# Mutating a nanobody against Proteus shikimate kinase 1

The surface that this nanobody covered on shikimate kinase 1 from Proteus was formed mostly by two helical stretches. They offered a patch of nonpolar and aromatic side chains, bordered by polar and charged ones. All structures and binding outcomes here are computed predictions, and none came from an assay.

Target sequence: MENIVYLIGPRGAGKTTVGKALSLSLNHEFIDTDYWITNKYQQTISSMVENKGWDFFRKIESEALIQVSQPNRVISTGGGMILADNNRAYMKSKGVTIYLQASLETLVSRLSDDPNVAQRPSLTGQTLLSEIQSVLTEREALYLQCSDIIVDAGLSISEIIKTILTKLPK

Starting nanobody: QVQLQESGGGLVQAGGSLRLSCAASGSISNIIARTWYRQAPGKQREWVATMFSSGLTLYASSVEGRFTLSRDNAKNTVYLQMNSLKPEDTAVYYCNLLRRLTDYWGQGTQVTVSS

Backbone model:
Amino acid sequence: MENIVYLIGPRGAGKTTVGKALSLSLNHEFIDTDYWITNKYQQTISSMVENKGWDFFRKIESEALIQVSQPNRVISTGGGMILADNNRAYMKSKGVTIYLQASLETLVSRLSDDPNVAQRPSLTGQTLLSEIQSVLTEREALYLQCSDIIVDAGLSISEIIKTILTKLPK
Amino acid sequence: QVQLQESGGGLVQAGGSLRLSCAASGSISNIIARTWYRQAPGKQREWVATMFSSGLTLYASSVEGRFTLSRDNAKNTVYLQMNSLKPEDTAVYYCNLLRRLTDYWGQGTQVTVSS
């Protein structure tokens, strides 16, 4: 067993914040796949999608998943990582997947208050509320299907970490 | 229990070609992916290429266009065709077979590319 933890969930669920805290508790390395991609390619995701399309970005995302999946890591994945069947099978085979589940209200509140929200590409060109609702409607079943552990993202960071540490296999 | 046997490594001049094989034996149901990694002396293991059971292939950027995965399901074998080899491709090449909750590793085969 390679002791890999994957965090899955929509934008605004707190994957990066929880992931960093969890990695410190496990004495593991923290990787964010979106950051890893933007750093490797020296481009934003928005730029990649605008220039080469979503199919290109999804290929790059799958390649990143394989490359970052090394022992003793906590890996925060992009919200769309679970869209590809091969990615879901890979994560469930390589490690433990944790779905940071948040209500629509929680996601809207967190993303409305985030000063970086305007700098990320709109997934559908809709209002923020509409976009989040559409993403949850489309993806919730896949997050649930892929998850080994589900944690309420509305809890405090310390309570989320306690819950995860209690539920992780030894 | 799965056992993997790599073969096909050797010494080749730059620009040359080799074909690596990874034969699997034992209990080989429920395969998720077959992967090649490589490791040069003093360096970390590097991902090279993956074939998912669906048939989807992905390649590291350093080898894309030069290396090709294929498989023979009757022999439970995957192949890595390596063309236009460079001295930077010199490494021990390991195959990996990912099954649900378990993966298996071959012993490795040496590839040496001389200039």

Residues are numbered sequentially along each chain, without an antibody numbering scheme.

In the starting model, the binder's Trp47, Thr50 and Phe52 gathered around the target's Ile66, while its Phe52 and Leu98 both leaned on the target's Tyr90. Salt bridges joined binder Glu64 to target Lys59 and binder Asp103 to target Lys94. A script chose the mutations, and each step was compared with the best design so far, called the reference.

## 1. Leu101Asp

Leu101Asp made predicted binding much weaker. The binder's Leu101, in CDR3, had only grazed the target's Lys92 and Ser93. With aspartate there, no reliable complex emerged. So light a contact hardly explains the loss, which suggests that the new negative charge was itself unwelcome. The starting design remained the reference.

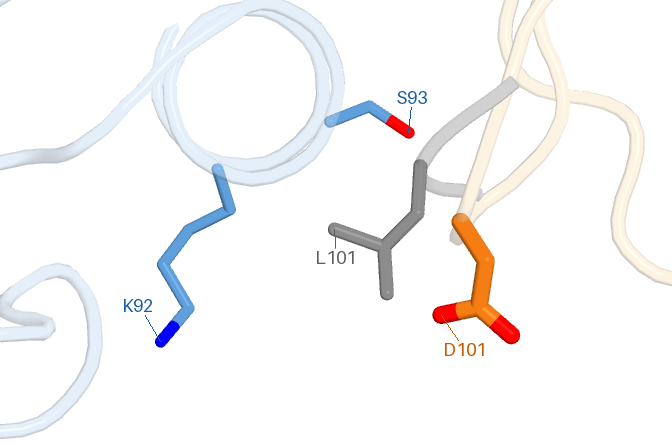
Leu101Asp near the target's Lys92 and Ser93, with the old side chain in gray, the new one in orange and target residues in blue. The close-ups each come from a single predicted structure, whose polar contacts are dashed; the text counts only contacts that most of the models share.

## 2. Leu58Ser

The Leu58Ser variant was predicted to be strongly affinity-lowering. In CDR2, the binder's Leu58 had rested against the target's Ser62 and Glu63, and the variant could not be placed with confidence. Even polar residues have carbon atoms for a leucine to cover, and serine was probably too short to do that job.

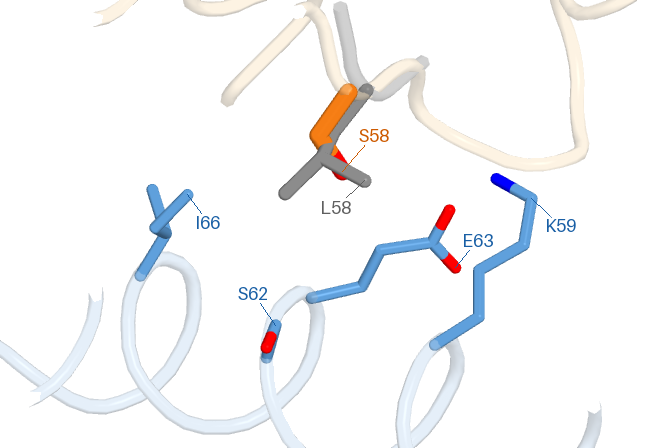
Leu58Ser with the target's Lys59, Ser62, Glu63 and Ile66.

## 3. Ile32Leu

Predicted affinity after Ile32Leu was sharply reduced. The binder's Ile32, in CDR1, had sat against the target's Ala89, whereas the leucine variant had no dependable binding mode. The two side chains are isomers, so shape was the likely issue: isoleucine branches at the beta carbon, next to the backbone, and leucine one carbon farther out.

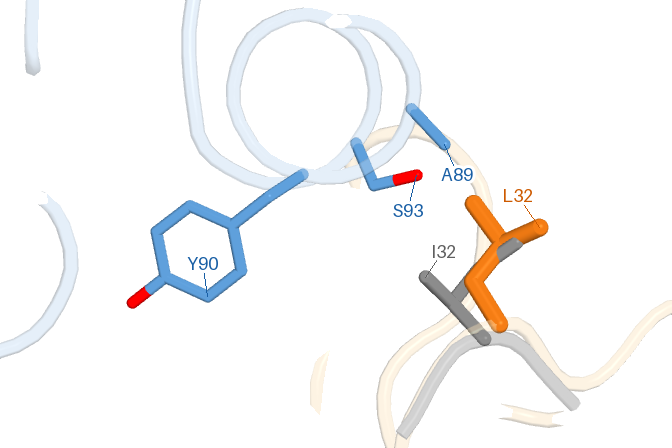
Ile32Leu beside the target's Ala89, Tyr90 and Ser93.

## 4. Leu56Ser

Leu56Ser made no appreciable difference to predicted binding. The binder's Leu56, in CDR2, had just brushed the target's Asn86. Serine formed a hydrogen bond with that asparagine, but the binder's Ser54 lost its own bond to it. One polar contact apparently replaced another for no net gain, and the mutation was not kept.

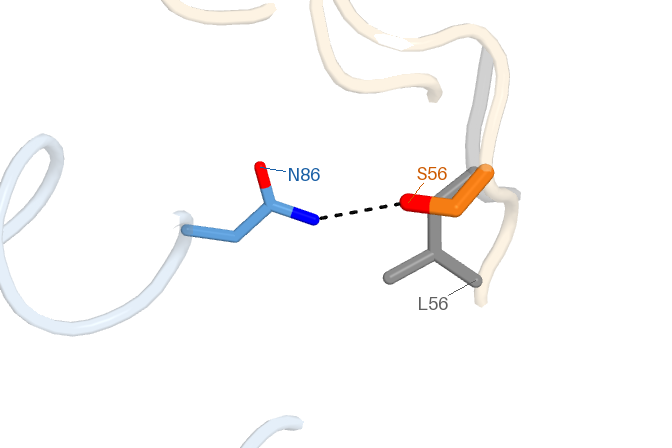
Leu56Ser next to the target's Asn86.

## 5. Asp103Tyr

The Asp103Tyr variant came out as strongly affinity-lowering in the prediction. The binder's Asp103, in CDR3, had a mixed environment, forming a salt bridge with the target's Lys94 while lying near the like charge of its Glu2. Tyrosine removed the charge, and the modelled complex became uncertain. The salt bridge may have been worth more than any relief from repulsion, though the bulky ring could also have interfered.

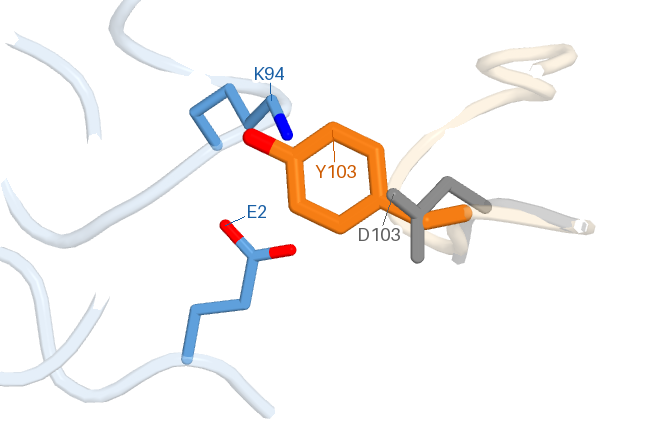
Asp103Tyr laid onto the earlier design's pose, with the target's Glu2 and Lys94.

## 6. Ile32Tyr

Computed affinity after Ile32Tyr fell a long way. The binder's contact with the target's Ala89 gave way to a model with no trustworthy placement. An alanine on a helix lets a partner come close, and a large aromatic ring plausibly needed more room than that close approach allowed.

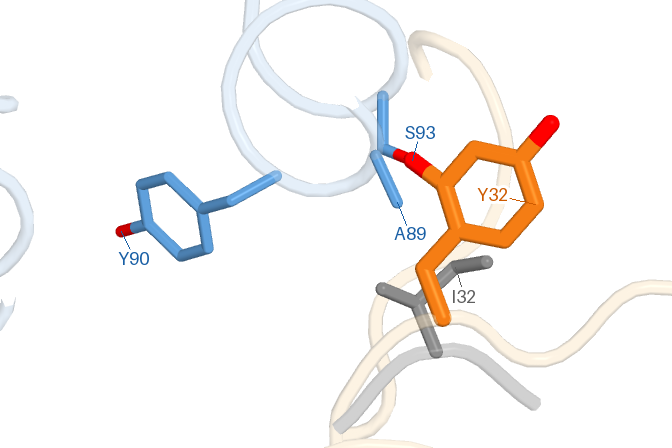
Ile32Tyr with the target's Ala89, Tyr90 and Ser93.

## 7. Leu58Asp

Leu58Asp made binding far weaker in the prediction, leaving no convincing complex. Like serine, aspartate gave up the nonpolar surface that the binder's leucine had laid over the target's Ser62 and Glu63. It would also have brought a negative charge close to Glu63, although the serine result suggested that losing leucine was damaging enough.

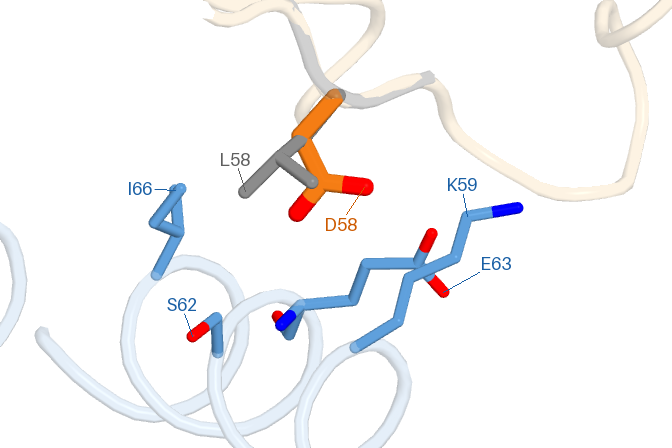
Leu58Asp superimposed on the earlier design's pose, near the target's Lys59, Ser62, Glu63 and Ile66.

## 8. Thr50Trp

The Thr50Trp variant was modelled as heavily affinity-lowering. The binder's Thr50, in CDR2, had packed against the target's Ile66, and the tryptophan version found no settled position on the target. With the binder's Trp47 and Phe52 already sharing that isoleucine, there was probably no space for another large ring.

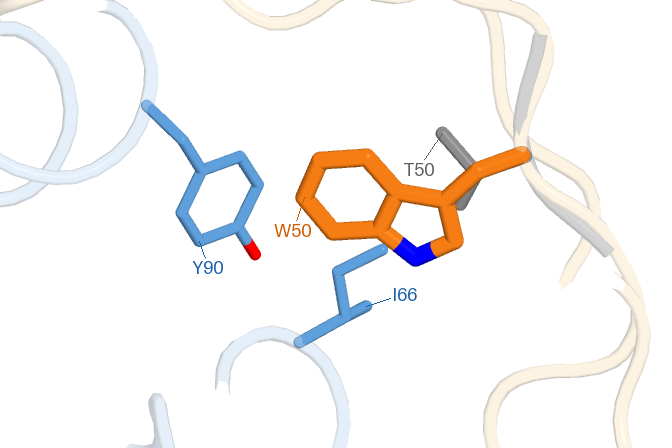
Thr50Trp laid onto the earlier design's pose, with the target's Ile66 and Tyr90.

## 9. Ile32Val

Predicted affinity after Ile32Val was improved. The binder's new valine lay against the target's Ala89 just as isoleucine had, so the contacts alone did not explain the gain. Valine keeps the beta branch but is one carbon shorter. Together with the leucine and tyrosine results, that suggested a tight spot suited to a compact, beta-branched side chain. This variant became the reference.

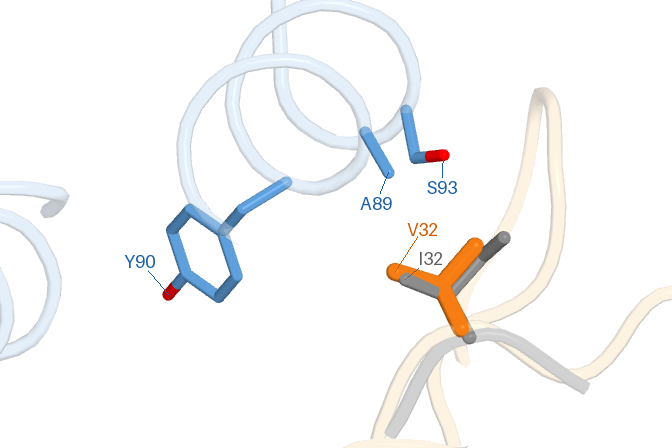
Ile32Val beside the target's Ala89, Tyr90 and Ser93.

## 10. Asp103Arg

Asp103Arg made predicted binding much weaker than that of the new reference, and the variant could not be positioned reliably. Arginine might in principle have paired with the target's Glu2, but it replaced the salt bridge to the target's Lys94 with a likely repulsion. Both substitutions at binder position 103 pointed toward keeping the small, acidic side chain.

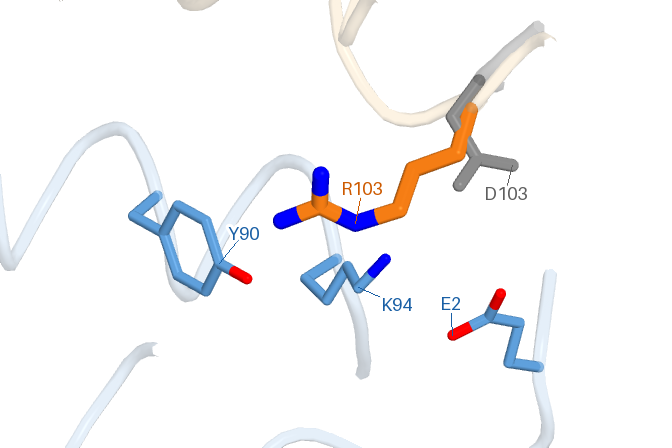
Asp103Arg superimposed on the earlier design's pose, with the target's Glu2, Tyr90 and Lys94.

## 11. Leu101Lys

The Leu101Lys variant was predicted to be strongly affinity-enhancing. In the reference, the binder's Leu101 had made only glancing contact with the target's Ser93. Lysine formed a salt bridge with the target's Asp148 and hydrogen bonds to the backbone of its Lys92 and Gly95. The lysine's own backbone also hydrogen-bonded to that of Ser93.

This spot lies where a target helix runs into a loop. Such helix ends tend to expose carbonyl oxygens, which suit lysine's positively charged tip, as does a nearby aspartate. That would also account for the poor showing of Leu101Asp. Ile32Val/Leu101Lys became the reference.

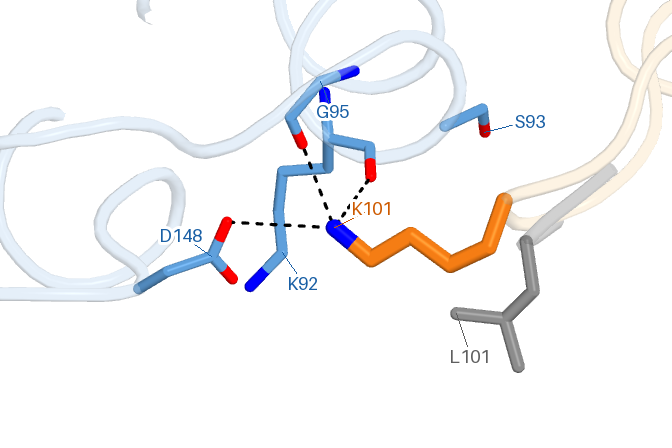
Leu101Lys with the target's Lys92, Ser93, Gly95 and Asp148.

## 12. Val32Tyr

Expected affinity after Val32Tyr was greatly reduced. In the reference, the binder's Val32 lay against the target's Ala89 and Ser93, and tyrosine touched the same residues. The unchanged partners gave no explanation, but tyrosine had now fared badly here in two backgrounds, consistent with a site too cramped for a ring.

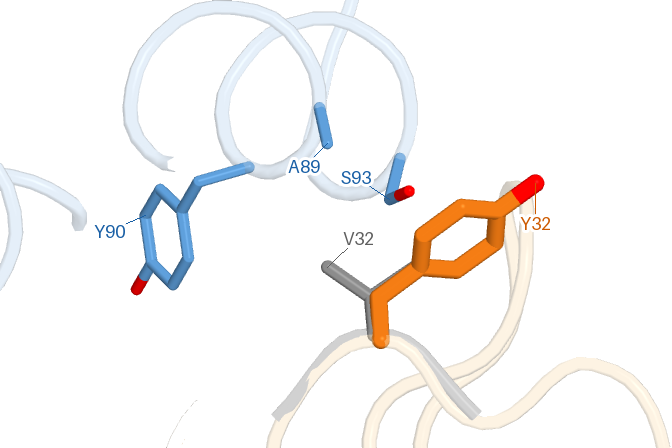
Val32Tyr beside the target's Ala89, Tyr90 and Ser93.

## 13. Lys101Glu

Lys101Glu made modelled binding far weaker. The binder lost both the salt bridge to the target's Asp148 and the hydrogen bonds around the helix end, leaving glutamate only faintly in touch with the target's Ser93. A carboxylate cannot donate hydrogen bonds to carbonyl oxygens and would be repelled by Asp148, so the result fitted a site that prefers positive charge.

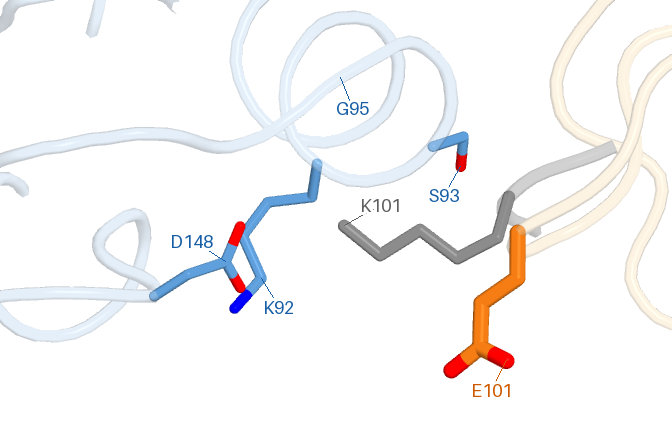
Lys101Glu with the target's Lys92, Ser93, Gly95 and Asp148.

## 14. Lys101Val

The Lys101Val variant was computed to be severely affinity-lowering, with no credible bound arrangement. Valine had neither the reach nor the charge to engage the target's Asp148 or the backbone of its Lys92 and Gly95. Avoiding an acid at binder position 101 was apparently not enough, and the benefit seemed to depend on lysine's own interactions.

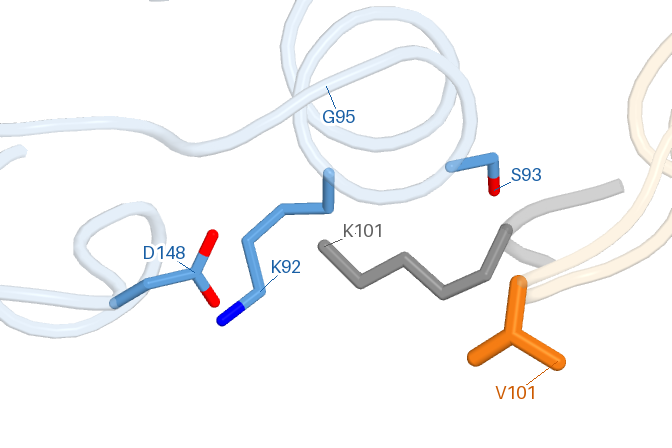
Lys101Val near the target's Lys92, Ser93, Gly95 and Asp148.

## 15. Leu58Ser

Predicted affinity after Leu58Ser, now tried on the Ile32Val/Leu101Lys reference, was again much reduced. This time the variant could be placed on the target. Where the binder's leucine had covered the target's Ser62 and Glu63, serine merely skimmed Glu63. The gains elsewhere did not appear to make this packing dispensable, so leucine stayed.

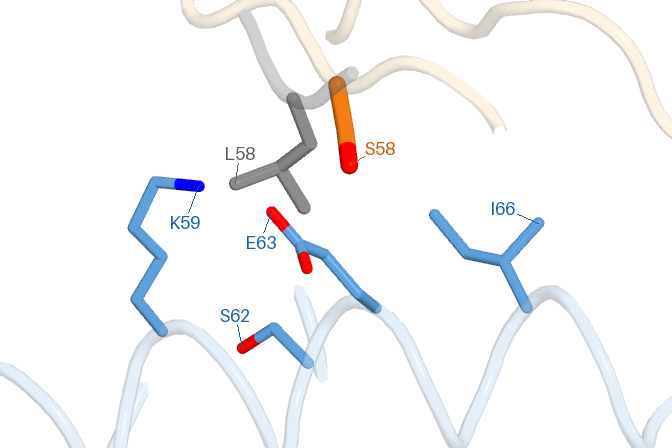
Leu58Ser with the target's Lys59, Ser62, Glu63 and Ile66.

## What this target wants from a binder

The best design was Ile32Val/Leu101Lys. It had a confidently modelled interface and was predicted to bind far better than the starting nanobody, with the larger gain coming at Leu101Lys.

Final nanobody: QVQLQESGGGLVQAGGSLRLSCAASGSISNIVARTWYRQAPGKQREWVATMFSSGLTLYASSVEGRFTLSRDNAKNTVYLQMNSLKPEDTAVYYCNLLRRKTDYWGQGTQVTVSS

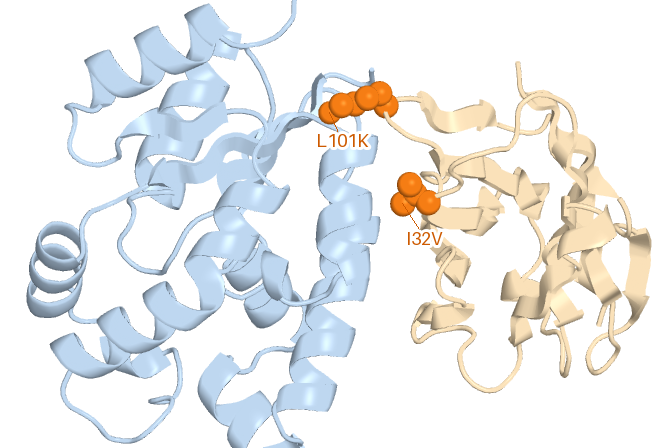
The final complex, with the target in pale blue, the binder in pale orange and the side chains changed by Ile32Val/Leu101Lys as orange spheres.

The binder's Trp47, Thr50, Phe52 and Leu98 carried the packing around the target's Ile66 and Tyr90, supported by a hydrogen bond from binder Ser54 to target Asn86 and a salt bridge from binder Glu64 to target Lys59. Of these binder residues, only Thr50 was mutated, so the importance of the others rests on their modelled contacts.

The predictions favored close-fitting side chains: a compact valine at binder position 32 against the target's Ala89 and Ser93, threonine at 50, and a nonpolar leucine at 58 over the target's Ser62 and Glu63. They also favored matched charges in CDR3, with lysine at 101 reaching the target's Asp148 and nearby backbone, and aspartate at 103 facing its Lys94. Position 56 accepted either leucine or serine.

The predictions argued against leucine or tyrosine at 32, tryptophan at 50, short polar residues at 58, acids or valine at 101, and tyrosine or arginine at 103.